Client: The target is a DUF35 domain-containing protein from Bacillota, possibly just one domain of it, and the binder is an antibody Fv.

Target: MDKLNYCLDCKRIFTQKETCEYCSSVNIRELAKNAPVNVIGSKLKGRVLNAKQGMVQVLFTEQGNTKTIREYEPSKIRKVL

Starting design: VH: QVQLQESGAELVRPGASVKLSCKASGYTFTDSSTNWVKQRPGQGLEWIGNIFPYLGETNYNQKFKDKATLTVDKSSNTAYIQLSSPTSEDSAVYYCTRPHKGIFYWGQGTTLTVSA VL: DIQLTQSPALMSASPGEKVTMTCSASSSIKYIYWYQQKPRSSPKPWIYLASNLASGVPARFSGSGSGTSYSLTISSMEAEDAATYYCQQLNNRPYTFGGGTKLELK

Computed backbone of the complex, before any changes:
């Protein structure tokens, strides 16, 4: 999985190491596999499955235990606490 | 290059609401925040708050939550700060800033004078 | 809120003197940012991430420190260095500034 970080202040996800490219906060953590995320501007929530080639694979579990995988740019998702 | 153009100097009467603008141009990450900073003459810098353009999400310094309202028009890349019920304590230079590659870029500042 | 205390508030130095000013945080932070401001001008990014010089900053400037104690050093004062210097923390909102150190040419 490509290395990604998230900002504890704004929850945004990015590759920049020491500061958040969205708000400049230095309060940064590494994004782990299985981390809870949501699609910005929606109620869709899932978990990080993988990150490759600038895209994040997000696993959604729907009613009836149906699983769907969708890919997003890091800029389109944020960390859920 | 990131450039931030702020609106011109304002002279207002006490209580007359005022709205200052900050237009961003050049290479910027579109959903990066616009931050606002207050500087009174001969005094230091105070962070007022920020706004993210995509959803209009805001964070305020508690000190300014009842004074300042931050808005954005993402179609024009323009952020706004509105100051309610201005008093002489609100006379200051107001800066907008935006992050780019780990540092803040600053506008030229807007001088607000609240007359007696 | 994280409070930043800059010391001294006012200092002067002759050309060629070494200058050191400090920024102390009320709790531990990862990095400090420094800005230079001259009269009638906006603050300019000067040092970021505690020790990295912003573009165009002369090599005579350096930044150091960690935790709660940070400093900005000018190895040899020049007339153009007379300005007010502010520190800022970006560890937690509100992103507070120090009160400033005004550096004057003696």
């Amino acid at each position: 999985m490509d290395k990604l970080n998230y900002c504890l202040d704004c929850k945004r996800i990015f590759t920049q190491k020491e500061t958040c490219e969205y708000c400049s906060s230095v309060n940064i953590r590494e994004l782990a596999k299985n981390a809870p995320v949501n699609v910005i501007g929606s109620k869709l929530k899932g978990r990080v499955l993988n990150a490759k080639q600038g895209m994040v694979q997000v696993l959604f579990t729907e009613q009836g235990n149906t699983k769907t995988i969708r890919e997003y740019e890091p800029s389109k998702i944020r960390k859920v606490l | 290059q990131v450039q931030l153009q702020e609106s011109g100097a304002e002279l207002v009467r006490p209580g007359a609401s005022v709205k200052l603008s900050c237009k961003a141009s050049g290479y910027t990450f579109t959903d990066s925040s616009t931050n606002w900073v207050k500087q009174r003459p001969g005094q230091g810098l105070e962070w007022i708050g920020n706004i993210f353009p995509y959803l209009g999400e805001t964070n305020y310094n508690q000190k300014f939550k009842d004074k300042a309202t931050l808005t954005v028009d993402k179609s024009s890349n323009t952020a706004y700060i509105q100051l309610s019920s201005p008093t002489s304590e609100d006379s200051a230079v107001y800066y907008c800033t935006r992050p780019h590659k780990g540092i803040f870029y600053w506008g030229q500042g807007t001088t607000l004078t609240v007359s007696a | 809120d994280i409070q930043l205390t800059q010391s001294p508030a006012l200092m002067s130095a002759s050309p060629g003197e070494k200058v050191t000013m400090t920024c102390s945080a009320s709790s531990s932070i990862k990095y400090i940012y420094w800005y230079q401001q001259k009269p009638r001008s906006s603050p300019k990014p000067w040092i970021y991430l505690a020790s990295n010089l912003a573009s165009g900053v002369p090599a005579r400037f350096s930044g150091s420190g960690s935790g709660t104690s940070y400093s900005l050093t000018i190895s040899s004062m020049e007339a153009e260095d007379a300005a007010t210097y502010y520190c800022q923390q970006l560890n937690n909102r509100p992103y507070t500034f120090g009160g400033g150190t005004k550096l004057e040419l003696k």

Where is the site?

Consultant: It centers on loops carrying D9, C10 and the stretch from E18 to V26, with the strand residues R12 and R78 alongside. Bare residue names are the target's; binder residues carry HC or LC for heavy or light chain, numbered sequentially along each. All structures and outcomes here come from computation, not measurement. Each step is compared with the incumbent, the best design so far.

Client: The first step is HC K101Y with LC Y95P. The lysine grazes Q16, and the tyrosine hydrogen-bonds to D9.

Consultant: The calculation strongly disfavors it, and no reliable pose emerges. Proline cannot donate that hydrogen bond and may distort the loop, though either substitution could be responsible.

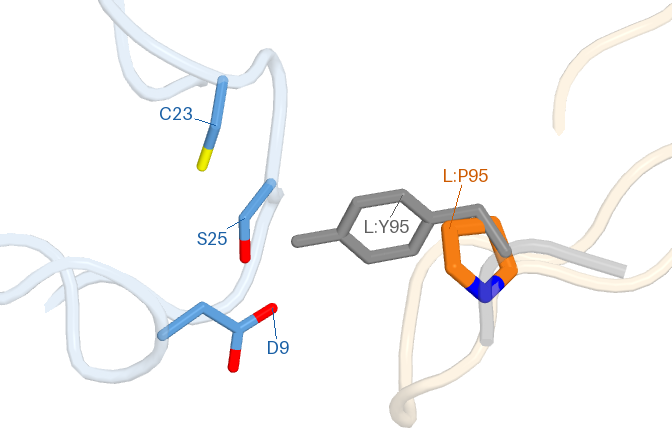
LC Y95P overlaid on the earlier pose near D9, C23 and S25, with the old side chain gray, the new orange and target residues blue. Here and below, any dashes link polar atoms that lie close in one sampled model; the description keeps to bonds found in a majority of the models.

Client: What about HC F52N and LC Y33M? The phenylalanine lies against C10, Y22 and C23; the tyrosine brushes T19 and V26.

Consultant: Predicted affinity is much lower. HC N52 only skims R12, and LC M33 finds no stable contact. A small polar amide probably cannot cover the patch that the ring did.

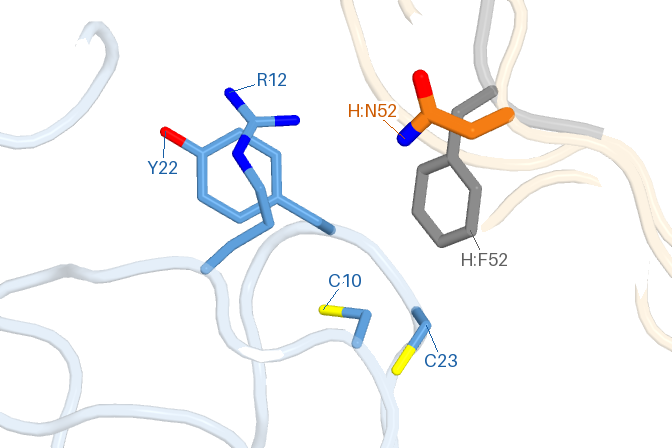
HC F52N with C10, R12, Y22 and C23.

Client: And HC F52Y with HC L55N, where the leucine rests on I40 and G41?

Consultant: This pair is superior by the score and becomes the incumbent. HC Y52 sits against D9 and C10, while HC N55 just reaches R78. Neighboring HC Y54 gains a hydrogen bond to the C10 backbone and contact with R12, although HC E57 loses its salt bridge to R78. The benefit may come from reseating the whole loop.

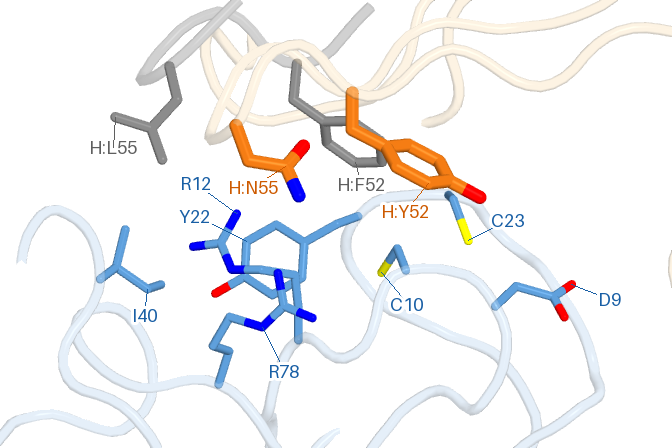
HC F52Y and HC L55N amid D9, C10, R12, Y22 and R78.

Client: Next come HC G102R and LC L49I. The glycine lightly touches Q16, T19 and S24; the leucine contacts E18 and T19.

Consultant: The variant is predicted to bind far more weakly. HC R102 reaches E18, but LC I49 has no steady partner, the pose moves, and HC D31 loses its salt bridge to R12. Arginine may be too bulky here.

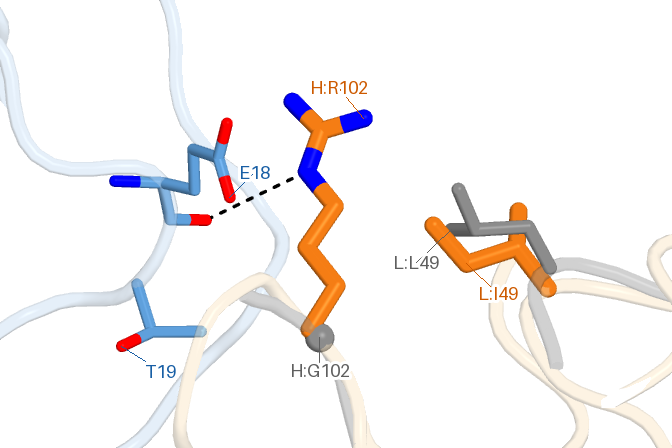
HC G102R and LC L49I near E18 and T19, with the old binder overlaid on the new pose.

Client: How about HC N55P and LC L90Q? The asparagine grazes R78; the leucine contacts S24 and shares a backbone hydrogen bond with V26.

Consultant: It is far inferior by the score. HC P55 skims K11, and LC Q90 hydrogen-bonds to N27 and, through backbone, R29. The binder shifts and HC D31 leaves R12 and Y22, a loss the new bonds apparently cannot offset.

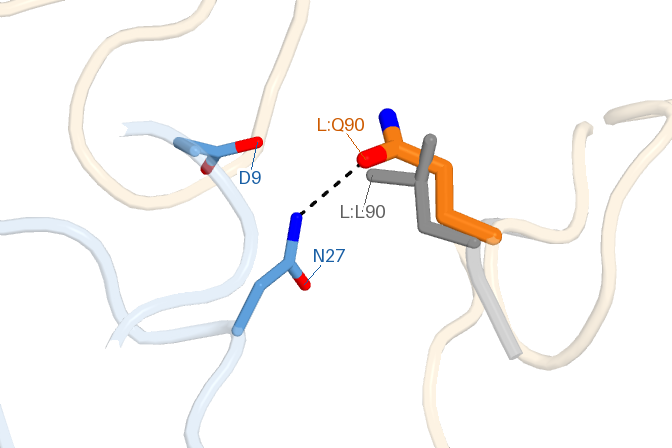
LC L90Q near D9 and N27, with the old binder overlaid on the new pose.

Client: Take HC G102N with LC K30W. That lysine lies along V26 and hydrogen-bonds to its backbone.

Consultant: Predicted affinity falls sharply, with no trustworthy pose. A rigid indole may be unable to mimic the flexible lysine, or asparagine may crowd the glycine's place.

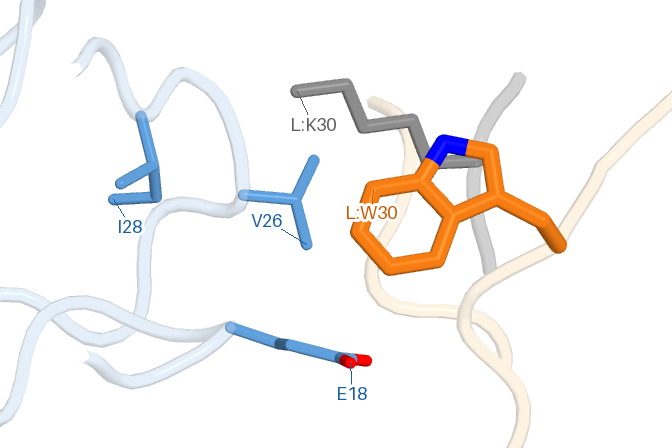
LC K30W with E18, V26 and I28.

Client: What of HC S32A and HC Y52K? The serine brushes Y22, and the tyrosine covers D9 and C10.

Consultant: These are heavily disfavored by the calculation, and the complex is uncertain. As with asparagine, I suspect the missing ring at HC 52, which a possible attraction to D9 would not replace.

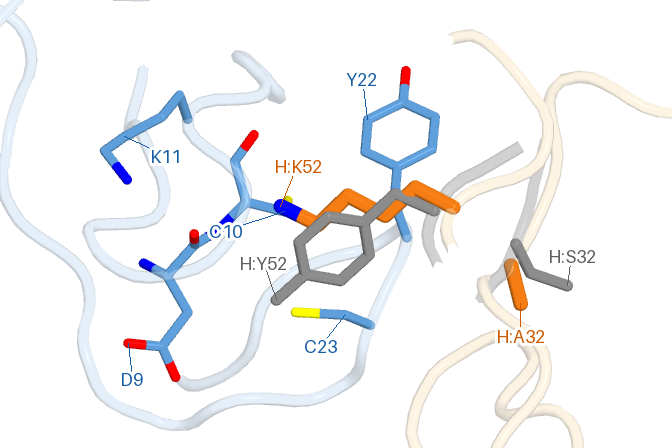
HC Y52K and HC S32A overlaid on the earlier pose near D9, C10, Y22 and C23.

Client: Then HC S33P with HC G102Y? The serine touches C23 and makes a backbone hydrogen bond with Y22.

Consultant: Binding is predicted to be much weaker. HC Y102 meets Q16 and hydrogen-bonds to the K17 backbone. HC P33 keeps C23 but loses the Y22 bond, plausibly because proline has no backbone NH. HC Y54 also leaves R12 and I40.

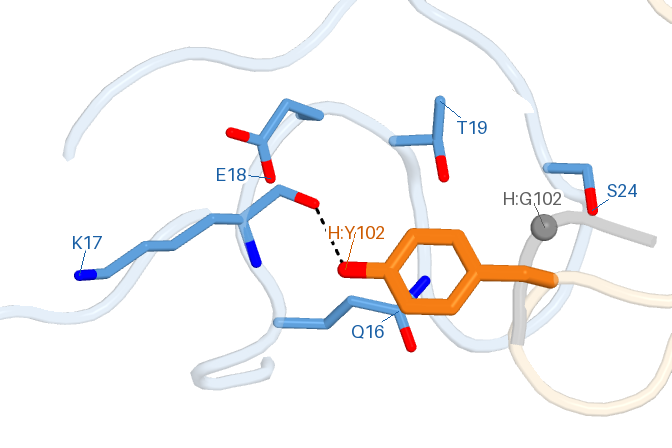
HC G102Y with Q16, K17, E18, T19 and S24.

Client: Now LC Y31R and LC Y33D. The first tyrosine contacts E18 and V26; the second skims T19, S24 and V26.

Consultant: Predicted affinity is higher, so both are carried forward. LC R31 keeps V26 and hydrogen-bonds to the S24 backbone, while LC D33 has no steady contact. LC R93 gains a salt bridge to D9 and LC N91 a backbone hydrogen bond to N27, as LC L90 loses its hold. Arginine's long, hydrogen-donating side chain seems suited to exposed backbone, but its contribution is not isolated.

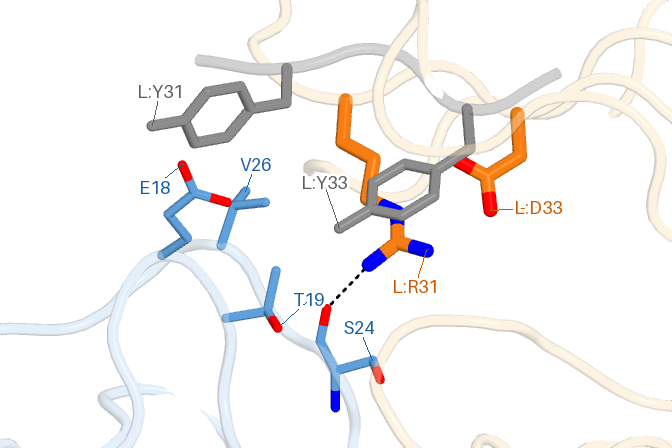
LC Y31R and LC Y33D with E18, T19, S24 and V26.

Client: What happens with HC F104M and LC L49E? The old residues rest on S24 and T19, respectively.

Consultant: By the score, the pair is far inferior. LC E49 hydrogen-bonds to T19, but HC M104 hardly reaches S24, and LC R31 loses its bond there. An acid near E18 may also be unwelcome.

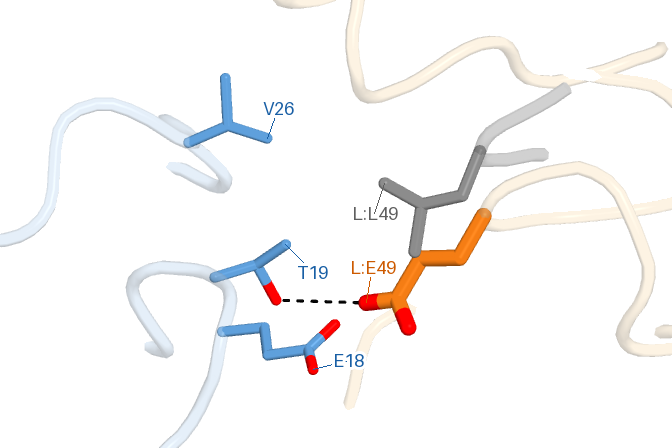
LC L49E with E18, T19 and V26.

Client: And HC S32Y with HC S33D, replacing the serines beside Y22 and C23?

Consultant: The calculation strongly disfavors them. HC Y32 hydrogen-bonds to E21, and HC D33 forms a salt bridge with R12 while keeping the Y22 backbone bond. But the pose changes and HC D31 loses its own bridge, so the new acid seems merely to take over an existing partner.

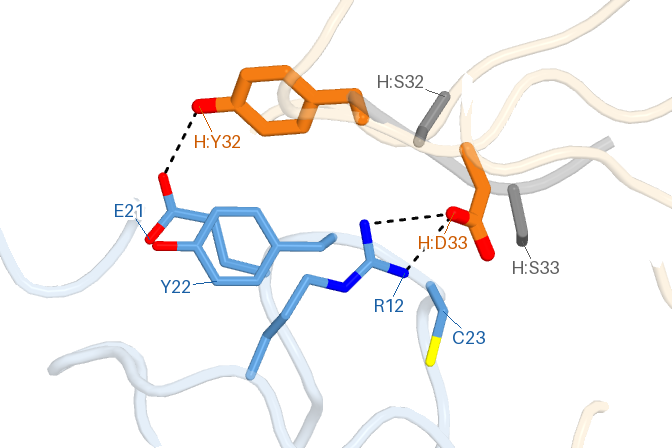
HC S33D and HC S32Y with R12, E21, Y22 and C23.

Client: Consider HC D31S and HC S33K. The aspartate pairs with R12 and leans on Y22; the serine holds Y22 and C23.

Consultant: Predicted affinity is far lower, and no convincing pose appears. Removing an acid and adding a base near R12 probably trades attraction for repulsion.

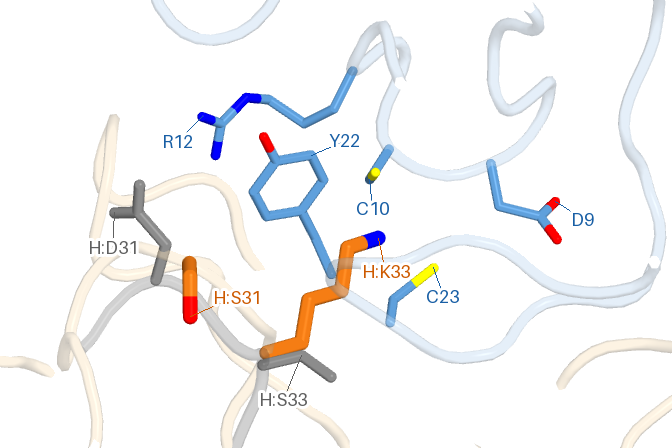
HC S33K and HC D31S overlaid on the earlier pose near R12, Y22 and C23.

Client: What about HC G102R with LC L49A? The glycine now grazes T19 and S24, and the leucine contacts T19.

Consultant: This is predicted to bind much more weakly, without a dependable pose. Crowding by arginine remains plausible, but alanine may also be too short to reach T19.

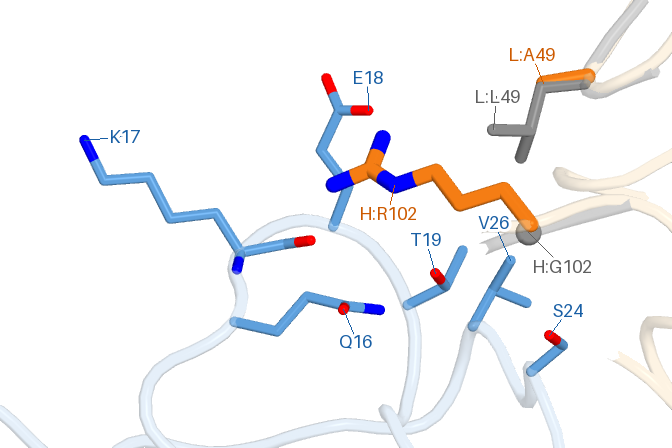
HC G102R and LC L49A overlaid on the earlier pose near E18, T19 and S24.

Client: How do HC D31Y and LC L90Q fare? The aspartate engages R12 and Y22, while the leucine now only brushes V26.

Consultant: They are far inferior by the score. HC Y31 just skims R12 and Y22, and LC Q90 has no lasting contact. The lost salt bridge is the likeliest cause.

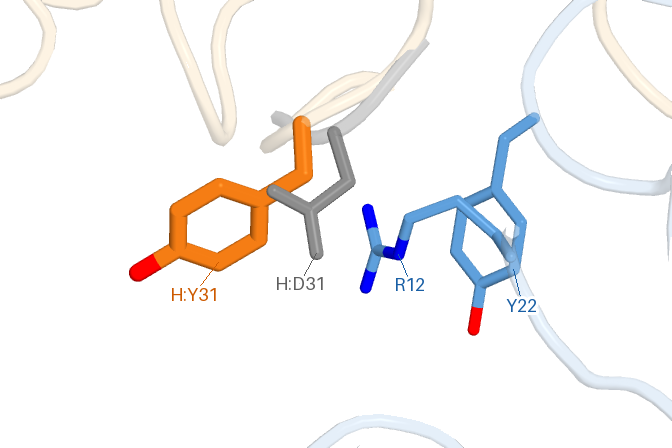
HC D31Y with R12 and Y22.

Client: Next, HC Y52F and HC P99Y. The tyrosine touches D9 and C10, the proline C23 and S24.

Consultant: The calculation disfavors this by a wide margin. HC F52 adds C23, and HC Y99 spreads from E21 to S24. However, LC R31 loses its S24 bond and LC L49 leaves T19, suggesting that the extra bulk pushes the light chain away.

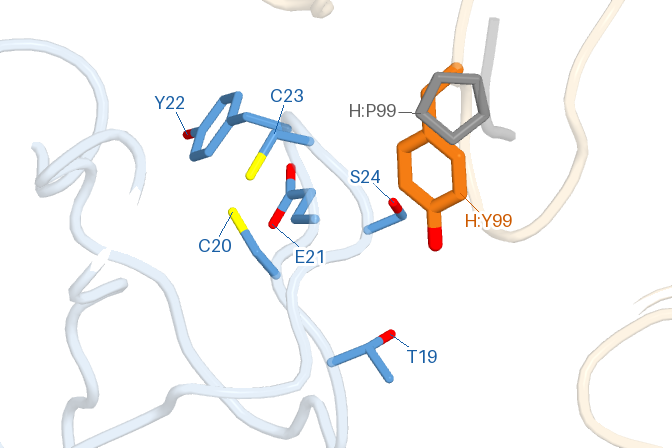
HC P99Y with T19, E21, Y22, C23 and S24.

Client: And HC Y52F with HC Y54F? HC Y54 lies against R12, I40 and R78, hydrogen-bonding to R78 and the C10 backbone.

Consultant: Predicted affinity drops steeply. HC F54 keeps the packing but neither hydrogen bond, HC F52 moves from D9 toward Y22 and C23, and LC R93 loses its salt bridge. Only hydroxyls are removed, so at least one appears important.

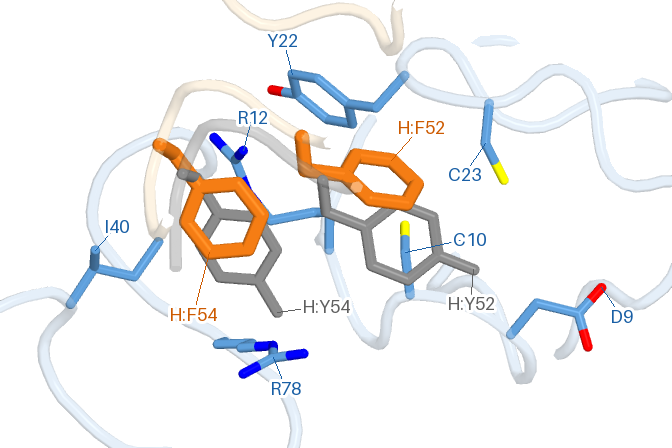
HC Y54F and HC Y52F with D9, C10, R12, I40 and R78.

Client: What about HC Y52W and LC R93F? The tyrosine covers D9 and C10, and the arginine forms a salt bridge with D9.

Consultant: The variant is predicted to bind more weakly. HC W52 keeps both contacts and adds C23. LC F93 still touches D9 but cannot pair with its charge, which may explain the decline.

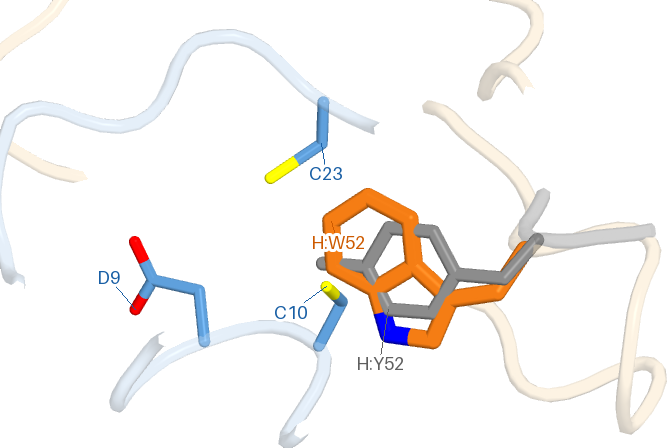
HC Y52W with D9, C10 and C23.

Client: And HC G102S with HC F104L? The glycine skims T19 and S24, and the phenylalanine rests on S24.

Consultant: Predicted affinity is about the same, so the incumbent stays. HC S102 hydrogen-bonds to T19 and LC R31 gains a bond to S24, while HC L104 has no steady contact. Either gains and losses cancel, or both positions tolerate these modest changes.

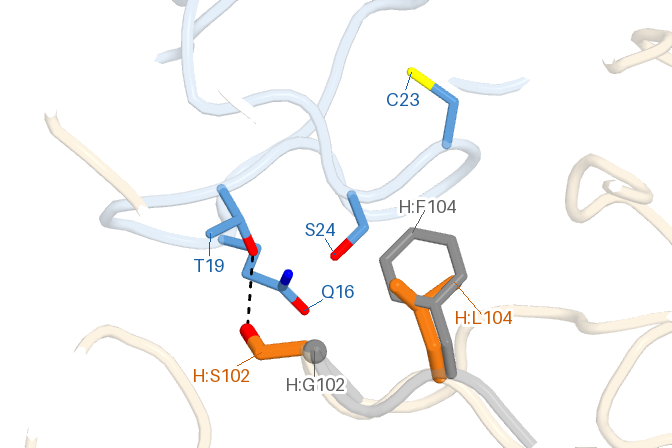
HC G102S and HC F104L with Q16, T19, C23 and S24.

Client: Which design is best overall?

Consultant: The one carrying HC F52Y, HC L55N, LC Y31R and LC Y33D. It is far superior to the start by the score, with a confidently predicted interface.

Final design: VH: QVQLQESGAELVRPGASVKLSCKASGYTFTDSSTNWVKQRPGQGLEWIGNIYPYNGETNYNQKFKDKATLTVDKSSNTAYIQLSSPTSEDSAVYYCTRPHKGIFYWGQGTTLTVSA VL: DIQLTQSPALMSASPGEKVTMTCSASSSIKRIDWYQQKPRSSPKPWIYLASNLASGVPARFSGSGSGTSYSLTISSMEAEDAATYYCQQLNNRPYTFGGGTKLELK

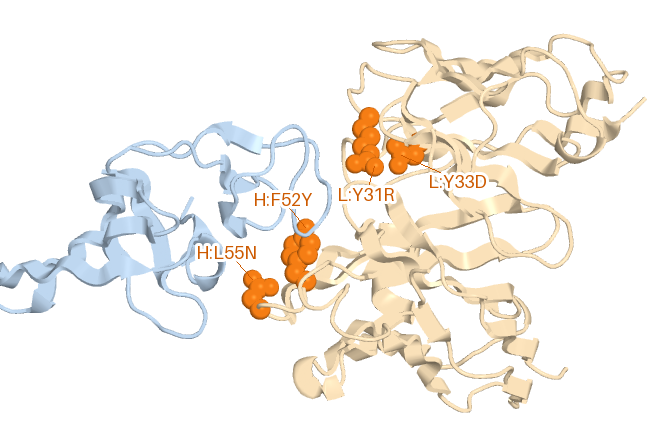
The final complex, with the target pale blue, the binder pale orange and side chains differing from the start as orange spheres.

Client: So what does this target want?

Consultant: Since substitutions come in pairs, each preference is an inference. The predictions favor complementary charges: an acid at HC 31 for R12 and arginine at LC 93 for D9. They favor tyrosines at HC 52 and HC 54, combining ring packing around D9, C10 and R12 with hydrogen bonds from HC Y54 to C10 and R78. Exposed backbone at Y22, S24 and V26 is served by HC S33, LC R31 and LC K30, while leucine at LC 49 suits T19.

They favor keeping HC 99 compact and HC 102 as small as glycine or serine. They disfavor losing the ring at HC 52, proline or charge at HC 33, and new contacts that displace the existing salt bridges and backbone hydrogen bonds.